Antibody substitutions against a Thorarchaeota DUF5659 protein

The target is a DUF5659 domain-containing protein from a Thorarchaeota archaeon, possibly a single domain of it. Its site combines a hydrophobic stretch of strand with neighbouring helices and the charged chain ends.

Target sequence: MESYKTSDIVLAAYLRLSGCQIIGIEKEGRQGTFVFASVDESLIRTFGLGNATVEPVAFHGAIRQLTTSVRLVDA

Starting antibody Fv: VH: EVQLVESGGGLVQPGGSLRLSCATSGFTSPILFVSWVRQPPGKALEWLGFIQDILGEVTTEYSASVKGRFSISRDNSQSILYLQMNTLRAEDSATYYCARGKNPFSPARYWGQGTSVTVSS VL: DIVMTQSPSSLAVSAGEKVTMSCKSSQSLFSRLHNKNFLAWYQQKPGQSPKLLIYWASTRYSGVPDRFTGSGSGTDFTLTINGVQAEDLAVYYCKQYLSLSTFGGGTKLELK

Predicted starting complex, target first:
């Protein structure tokens, strides 16, 4: 498993709820990018196929946490 | 204004211990990434290790030269970082800096003024 | 462990001259994740803390004069100062940050 990055906040929230460790939050302009230490490729595939499931309250919380973090990080 | 201020340096005997502090201010980021770097008099910079906290996930890493003897930690307010130095040797004599970057993928941008440590009998 | 070798260890030039200095790494510093070379240059003036000059091998940090240019890729990197000024008297360090960071041995710049 390798480090993985994405600017898709929905995917990032899914990965975080799936237990993937965030090791970087980067910002260019207003665009946030999340870097994860390692990601099982099966999670990416499940998400891409439309088969990912999440608990709704936890997912909303993860989205808010990540969105807030992008707003607060240095560009 | 972003600031880092080191303190706690001084004279210590070989085999002794010393704790350095790095007071941070002006940072509003949810990411903490701070390295310690030392410089013996007249010699090159030497990276020692870092502490990182991203959304509550704390990680530390150390150079081989200090691993097992030095540890990096922070207080509960996350405004003061510590470098605990144990089993000190003459070769640990140096000016010690703390330096802050955004994450492990970016270079340190903010540096303190340094604090001097002398290990001598 | 990535070893950083700088050359020359020191040099002396007259104000206004062009200076180049070399930094070589024992391994490629190219990050596939970021598509960048993770090499930084720092300037340390006598009695001062280091200051960041260049990151990603060639990107000038904010406020750094245009006379400072970083170049190179992979394992071979160069810092160039076009038109050295009196305030450029310093030791220059390269540092890799692809892995657990390591500094080069430094290049001391002296003015005649």
């Amino acid at each position: 498993m390798e480090s993985y990055k994405t600017s898709d906040i929905v995917l990032a929230a899914y990965l975080r709820l799936s237990g993937c460790q965030i090791i970087g939050i980067e910002k260019e302009g207003r665009q946030g990018t999340f870097v994860f230490a390692s990601v099982d490729e099966s999670l990416i595939r499940t998400f891409g196929l439309g088969n990912a499931t999440v608990e709704p309250v936890a997912f909303h919380g993860a989205i808010r946490q990540l969105t807030t973090s992008v707003r607060l990080v240095d560009a | 204004e972003v600031q880092l201020v080191e303190s706690g340096g001084g004279l210590v005997q070989p085999g002794g211990s010393l704790r350095l502090s790095c007071a941070t201010s002006g940072f509003t980021s949810p990411i903490l990434f701070v390295s310690w770097v030392r410089q013996p008099p007249g010699k090159a910079l030497e990276w020692l290790g870092f502490i990182q906290d991203i959304l509550g996930e704390v990680t530390t890493e150390y150079s081989a030269s200090v691993k097992g003897r030095f540890s990096i930690s922070r207080d509960n307010s996350q405004s003061i970082l510590y470098l605990q130095m144990n089993t000190l040797r003459a070769e640990d004599s140096a000016t010690y800096y703390c330096a802050r970057g955004k994450n492990p993928f970016s270079p340190a941008r903010y540096w303190g003024q340094g604090t001097s440590v002398t290990v001598s009998s | 462990d990535i070893v950083m070798t700088q050359s020359p260890s020191s040099l002396a030039v007259s104000a206004g001259e062009k200076v180049t200095m070399s930094c070589k790494s024992s391994q490629s510093l190219f990050s596939r994740l970021h598509n960048k070379n993770f090499l930084a240059w720092y300037q340390q003036k006598p009695g001062q803390s280091p200051k960041l000059l260049i990151y990603w091998a060639s990107t000038r940090y904010s406020g750094v004069p245009d006379r400072f240019t970083g170049s190179g890729s992979g394992t071979d990197f160069t810092l160039t100062i076009n038109g050295v000024q009196a305030e450029d008297l310093a030791v220059y360090y390269c540092k890799q940050y692809l892995s657990l960071s390591t500094f080069g041995g430094g290049t001391k710049l002296e003015l005649k």

None of these antibodies has been made or tested, so structures and outcomes alike are predictions. Binder residues are marked HC (heavy chain) or LC (light chain), and unmarked residues are the target's. Numbering runs sequentially along each chain.

What is the expected affinity change for HC Ile54→Val/HC Ser106→Asn/LC Leu33→Thr? HC Ile54 rests on Ile22, Ile23 and Ile25, while HC Ser106 has no lasting contact. LC Leu33 lies along Ser3, Tyr4 and Lys5, its backbone hydrogen-bonded to Lys5.

Result: An increase, and this design becomes the parent sequence for further substitutions. LC Thr33 hydrogen-bonds to Ser3 and still touches Lys5, and HC Val54 keeps Ile22 and Ile23. A hydroxyl may suit this polar edge, though its effect is not isolated.

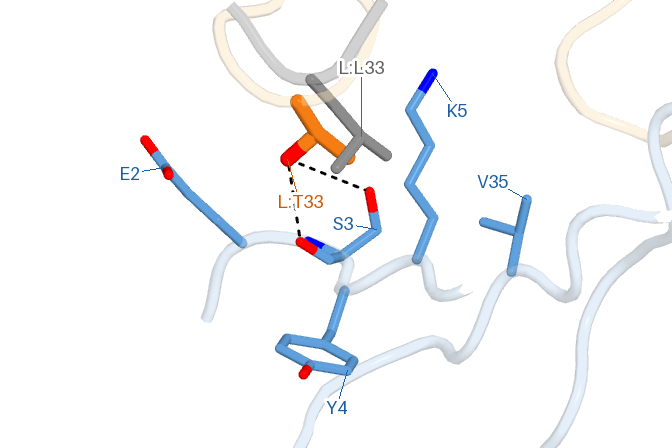
LC Leu33→Thr near Ser3, Tyr4 and Lys5, with the old side chain gray, the new one orange and target residues blue. Dashes in these pictures mark polar contacts in a single prediction; only those that persist from model to model count as bonds in the text.

Does HC Ile31→Leu/HC Val54→Met/LC Thr33→Ala reduce predicted affinity? HC Ile31 contacts Gly24, Ile25 and Val73, HC Val54 contacts Ile22 and Ile23, and LC Thr33 bonds to Ser3.

Result: Yes, sharply, and the parent sequence stays. No reliable binding mode emerges. Alanine lacks the bonding hydroxyl, and leucine and methionine may fit the strand less well than β-branched residues.

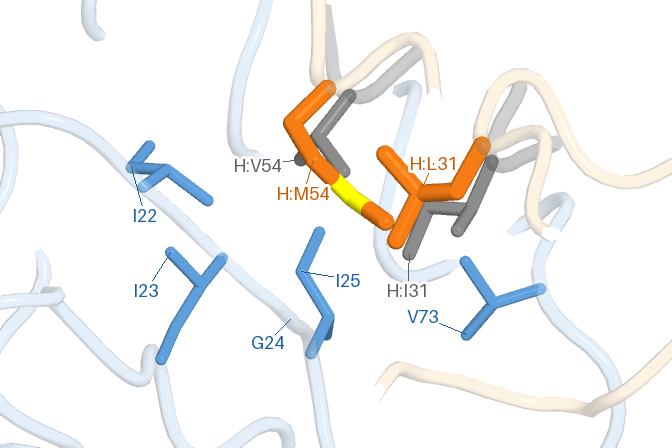
HC Val54→Met/HC Ile31→Leu beside Ile22, Ile23, Ile25 and Val73.

Is HC Val54→Ala/HC Leu55→Ile tolerated without loss of modelled affinity? In CDR-H2, HC Val54 covers Ile22 and Ile23, while HC Leu55 meets Arg16, Ile22 and Gln65 and bonds to Arg16 through its backbone.

Result: No, much is lost, and the design is dropped. Its placement is uncertain, but alanine offers less hydrophobic surface and isoleucine branches earlier than leucine, so either could spoil the fit.

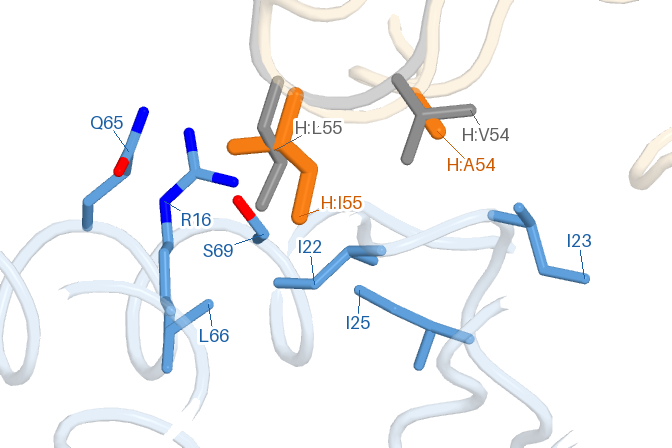
HC Leu55→Ile/HC Val54→Ala near Arg16, Ile22, Ile23 and Gln65.

Claim: HC Thr28→Tyr/HC Gln52→Asn/HC Asn103→Pro/HC Phe105→Val is a better predicted binder than the parent sequence. The first three positions graze Leu72, Gln21 and Ile23, and Ile25, respectively, while HC Phe105 presses on Ile23, Glu26 and Val35. Agree or disagree?

Result: Disagree; it is predicted to bind far worse and is set aside. No convincing complex forms, perhaps because the aromatic ring is gone or proline constrains CDR-H3.

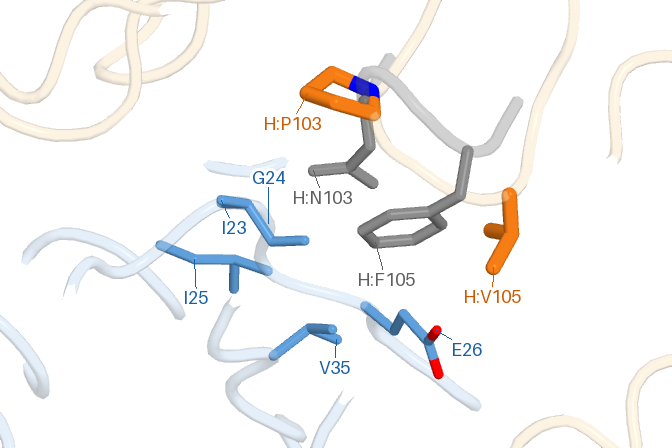
HC Phe105→Val/HC Asn103→Pro beside Ile23, Ile25, Glu26 and Val35.

What affinity change is expected for HC Ser29→Asp/HC Gln52→Lys/HC Glu57→Leu/HC Asn103→Gly? HC Glu57 leans on Gln21. HC Ser29 only brushes Leu72 and Val73, HC Gln52 brushes Gln21 and Ile23, and HC Asn103 brushes Ile25.

Result: A large decrease, so the parent sequence stands. The interface is unresolved, but new charges beside hydrophobic residues may be costly to bury.

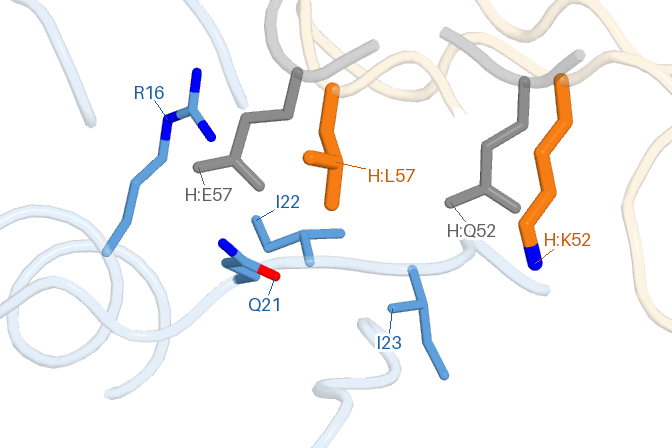
HC Glu57→Leu/HC Gln52→Lys near Arg16, Gln21 and Ile23.

Does HC Leu55→Tyr/HC Lys102→Tyr/HC Pro104→Met/LC Arg32→Pro reduce computed affinity? HC Leu55 sits among Arg16, Ile22 and Gln65, and HC Lys102 touches Asp74 and bonds to the Ala75 backbone. HC Pro104 skims Ile23, and LC Arg32 skims Glu2.

Result: Yes, greatly, and the design is discarded. It finds no dependable orientation. The tyrosines may crowd the interface, and one removes a positive charge near the target's acidic end.

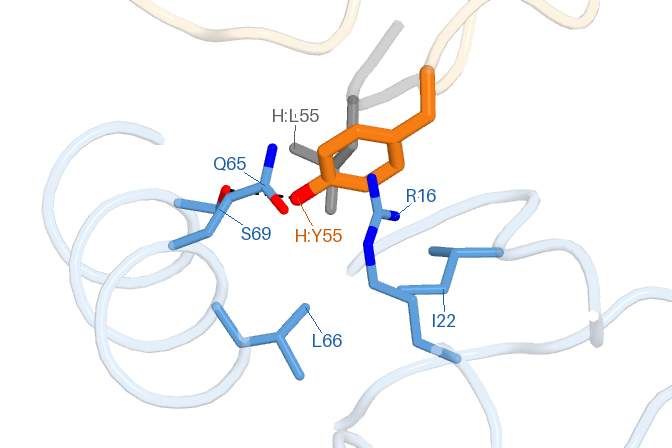
HC Leu55→Tyr among Arg16, Ile22 and Gln65.

Is HC Pro30→Ile/HC Gln52→Asn tolerated without loss of predicted affinity? HC Pro30, in CDR-H1, lies against Ser69, Leu72 and Val73, whereas HC Gln52 hardly reaches Gln21 and Ile23.

Result: Yes, it even improves, giving a new parent sequence. HC Ile30 keeps that packing and adds a backbone hydrogen bond with Leu72, and HC Asn52 bonds to the Ile23 backbone. Replacing proline frees a backbone NH, and the shorter amide may align better with the strand; either could help.

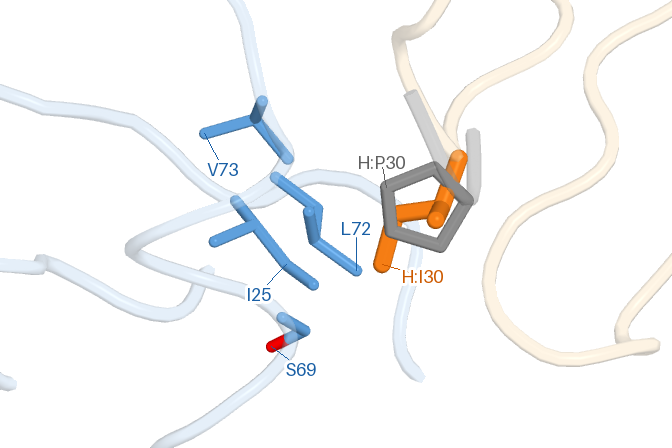
HC Pro30→Ile beside Ser69, Leu72 and Val73.

Claim: HC Ser29→Lys/HC Ile30→Asn/HC Asn52→Trp/LC Arg32→Ser improves modelled binding. HC Ile30 and HC Asn52 make the contacts just described, HC Ser29 skirts Leu72 to Asp74, and LC Arg32 grazes Glu2. Agree or disagree?

Result: Disagree; modelled binding is far worse, and nothing is kept. No trustworthy complex appears. Plausibly, asparagine suits the hydrophobic helix end poorly, and tryptophan cannot reproduce the small amide's bond.

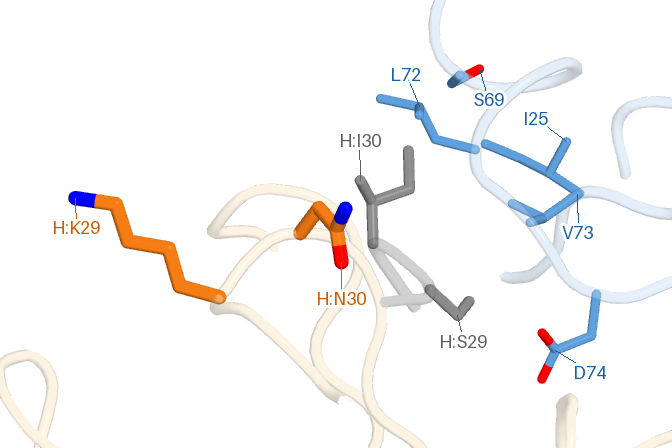
HC Ile30→Asn/HC Ser29→Lys, overlaid on the earlier design's pose, near Ser69, Leu72 and Val73.

What is the expected affinity change for HC Ser29→Tyr/HC Val54→Ile/HC Leu55→Phe/HC Lys102→Ile? HC Ser29 lies loosely by Leu72, HC Val54 and HC Leu55 share Ile22 and Ile25, and HC Lys102 holds Asp74 and Ala75.

Result: A steep decrease with no settled placement, so the parent sequence remains. The starting design accommodates HC Ile54, so suspicion falls more on the added rings or the lost lysine bond.

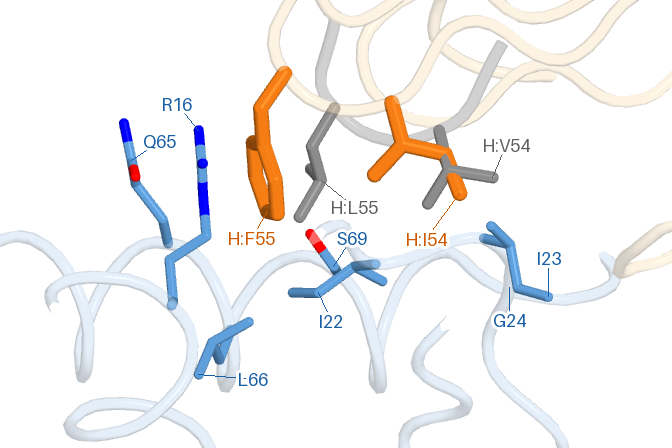
HC Leu55→Phe/HC Val54→Ile near Arg16, Ile22, Ile23 and Gln65.

Does HC Asn103→Thr/LC Tyr97→Phe reduce predicted affinity? HC Asn103 lightly touches Ile25 and Glu26, and LC Tyr97, in CDR-L3, has no regular target partner.

Result: Yes, it does, and the design is not kept. Contacts at both positions are unchanged, but HC Ile30 loses its backbone bond with Leu72, suggesting an indirect effect.

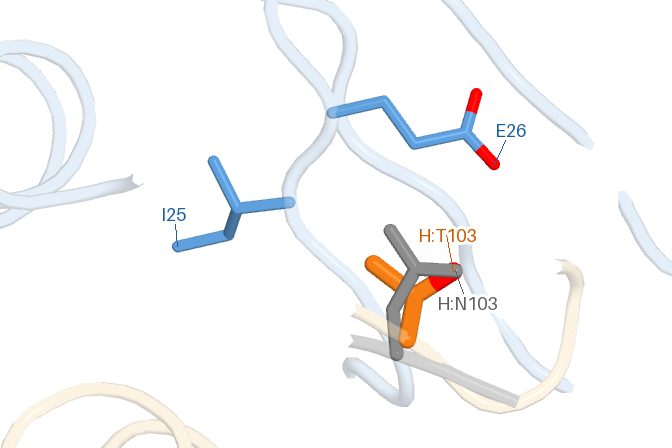
HC Asn103→Thr beside Ile25 and Glu26.

Is HC Ser29→Trp/HC Ile31→Arg/HC Leu55→Phe/HC Lys102→Tyr tolerated without loss of computed affinity? HC Ser29 grazes Leu72, HC Ile31 bridges Ile25 and Val73, HC Leu55 nestles by Arg16 and Gln65, and HC Lys102 bonds to Ala75.

Result: No, the loss is large, and the parent sequence stays. The antibody cannot be placed reliably, perhaps because arginine brings charge into a hydrophobic patch while the rings add bulk.

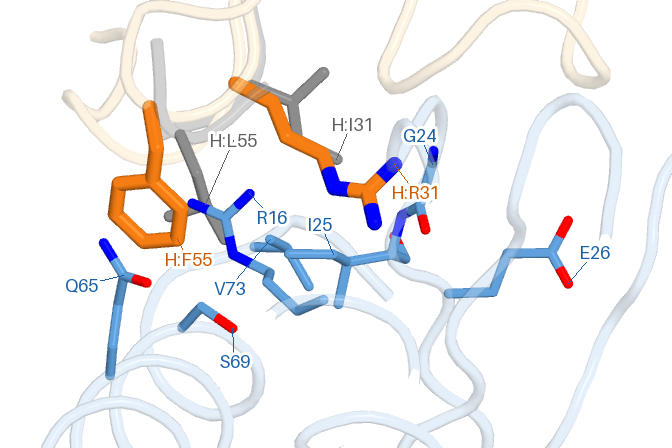
HC Leu55→Phe/HC Ile31→Arg, overlaid on the earlier design's pose, near Arg16, Ile25, Gln65 and Val73.

Claim: HC Ile31→Val/HC Phe105→Trp/HC Ala108→Leu/HC Arg109→Asp is a better predicted binder than the parent sequence. HC Ile31 contacts Ile25 and Val73, HC Phe105 covers Ile23 and Val35, and the others have no persistent contact. Agree or disagree?

Result: Agree, it is predicted to bind better and becomes the parent sequence. HC Val31 keeps both partners, and HC Trp105 extends over Gly24 and hydrogen-bonds to Glu26. HC Asn103 gains a bond to the Ile25 backbone, although HC Ile30 loses Val73 and its Leu72 bond, and HC Lys102 leaves Asp74. The indole's broader face and NH plausibly help, but the substitutions share the credit.

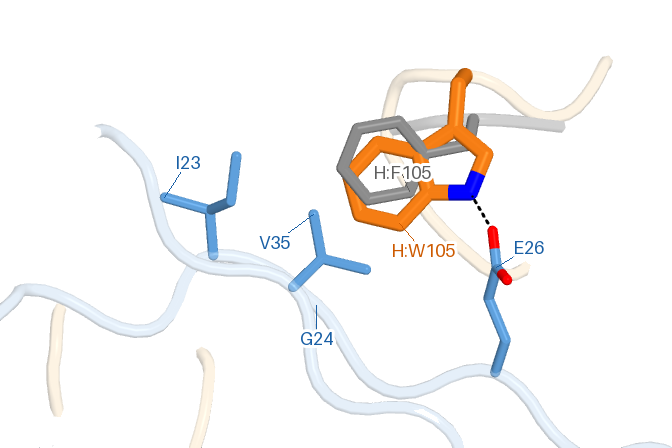
HC Phe105→Trp against Ile23, Gly24, Glu26 and Val35.

What affinity change is expected for HC Leu55→His/HC Asn103→Ala/HC Trp105→His? HC Leu55 contacts Arg16, Ile22 and Gln65, HC Asn103 bonds to Ile25, and HC Trp105 spans Ile23, Gly24, Glu26 and Val35.

Result: A large decrease, and the design is dropped. Its binding mode is unclear. Histidines probably cover hydrophobic surface poorly, and alanine has no amide to bond with.

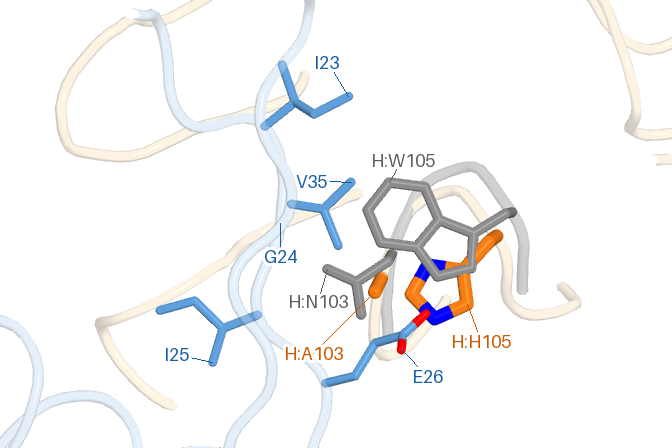
HC Trp105→His/HC Asn103→Ala, overlaid on the earlier design's pose, near Ile23, Ile25, Glu26 and Val35.

Does HC Ser29→Thr/HC Asn103→Thr reduce modelled affinity? HC Ser29 now has no stable contact, while HC Asn103 bonds to the Ile25 backbone.

Result: Yes, it does, and the parent sequence stands. HC Thr29 stays unengaged, and HC Thr103 merely brushes Ile25 and Glu26. HC Trp105 loses Glu26, and LC His34 loses its bond to Lys5. Threonine may be too short to replace the amide.

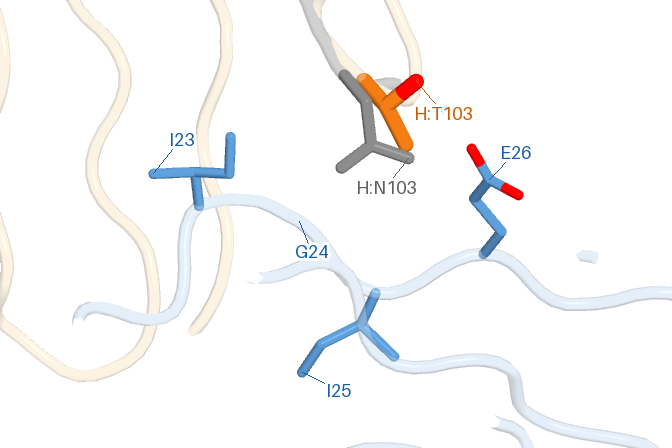
HC Asn103→Thr near Gly24, Ile25 and Glu26.

Is HC Glu57→Asp/HC Asn103→Thr tolerated without loss of predicted affinity? HC Glu57 forms a salt bridge with Arg16, rests on Gln21 and Ile22, and bonds to the Ile22 backbone. HC Asn103 bonds to Ile25.

Result: No, it falls greatly, and the design is set aside. HC Asp57 preserves those contacts, but HC Thr103 loses the Ile25 bond. HC Leu55 trades Ile22 for Ser69, and LC His34 moves its bond from Lys5 to Glu26. The missing amide probably contributes, though the contacts do not fully explain so large a fall.

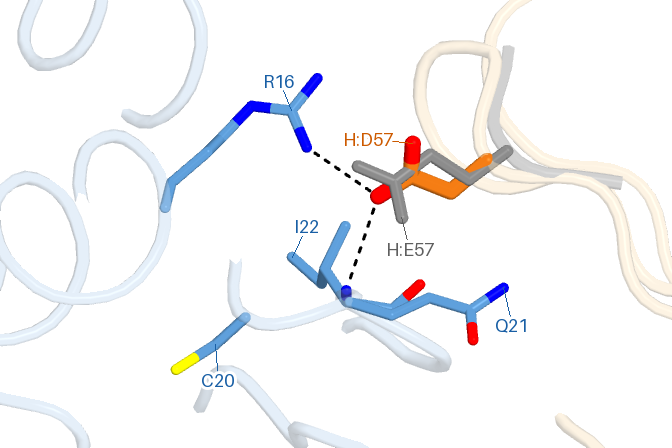
HC Glu57→Asp beside Arg16, Gln21 and Ile22.

Claim: HC Thr28→Val/HC Asn52→Trp/LC His34→Tyr improves computed binding. HC Thr28 lies on Leu72 and Val73, HC Asn52 bonds to the Ile23 backbone, and LC His34 bonds to Lys5. Agree or disagree?

Result: Disagree; computed binding is far worse, with no credible complex, and the parent sequence stays. Both designs containing HC Trp52 fare badly, hinting at limited room, though neither isolates it.

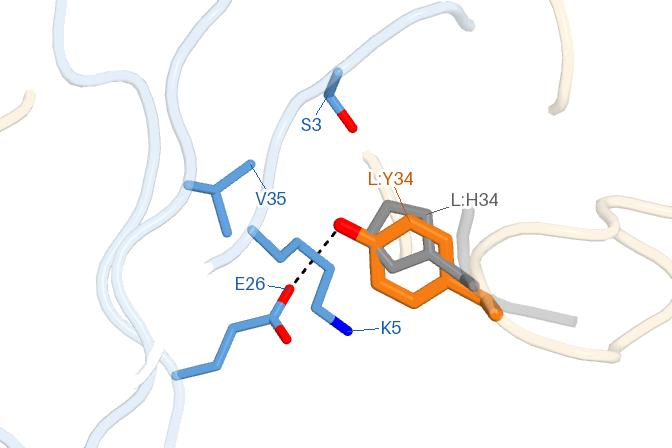
LC His34→Tyr near Ser3, Lys5 and Glu26.

What is the expected affinity change for HC Lys102→Tyr/LC Arg32→Tyr? HC Lys102 touches Ala75 and bonds to its backbone, while LC Arg32 grazes Glu2.

Result: A large decrease, and the design is discarded. HC Tyr102 rests on Asp74 without the Ala75 bond, and LC Tyr32 still only grazes Glu2. Elsewhere, HC Thr28, HC Val31 and HC Leu55 lose hydrophobic contacts. Both substitutions remove positive charge near acidic residues, which may explain the loss.

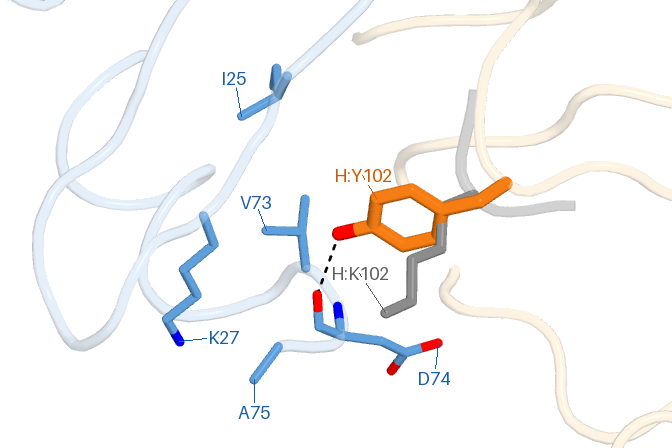
HC Lys102→Tyr near Val73, Asp74 and Ala75.

The best design carries HC Pro30→Ile/HC Ile31→Val/HC Gln52→Asn/HC Ile54→Val/HC Phe105→Trp/HC Ser106→Asn/HC Ala108→Leu/HC Arg109→Asp/LC Leu33→Thr. It is predicted to bind far better than the start, with moderate confidence in its interface.

Final sequence: VH: EVQLVESGGGLVQPGGSLRLSCATSGFTSIVLFVSWVRQPPGKALEWLGFINDVLGEVTTEYSASVKGRFSISRDNSQSILYLQMNTLRAEDSATYYCARGKNPWNPLDYWGQGTSVTVSS VL: DIVMTQSPSSLAVSAGEKVTMSCKSSQSLFSRTHNKNFLAWYQQKPGQSPKLLIYWASTRYSGVPDRFTGSGSGTDFTLTINGVQAEDLAVYYCKQYLSLSTFGGGTKLELK

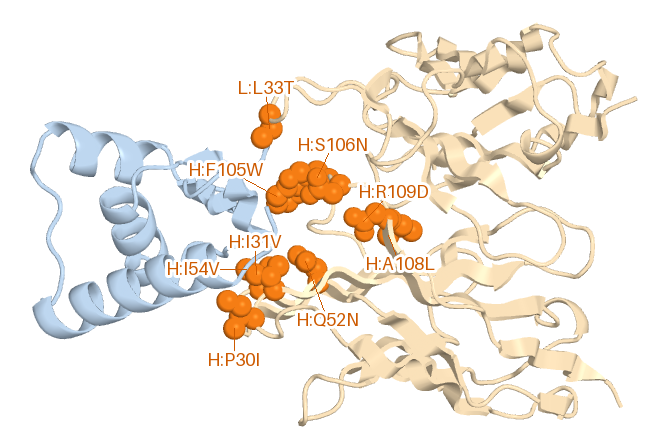
The final complex, with the target pale blue, the binder pale orange and substituted side chains as orange spheres.

What does this target want from a binder? The predictions favor aliphatic side chains at HC 30, 31, 54 and 55, covering Ile22 to Ile25 and the surface from Gln65 to Val73, with tryptophan at HC 105 reaching Val35 and Glu26. They favor asparagines at HC 52 and 103 to bond with the strand's backbone. Around this core, HC Glu57 pairs with Arg16, HC Arg100 with Asp74 and HC Lys102 with Ala75, while polar LC Thr33 and LC His34 engage Glu2 and Lys5.

The predictions disfavor replacing HC Leu55, HC Lys102 or HC Asn103, shrinking HC 105, and putting bulk or charge at HC 52. Because every design combines substitutions, these preferences for individual positions remain inferences.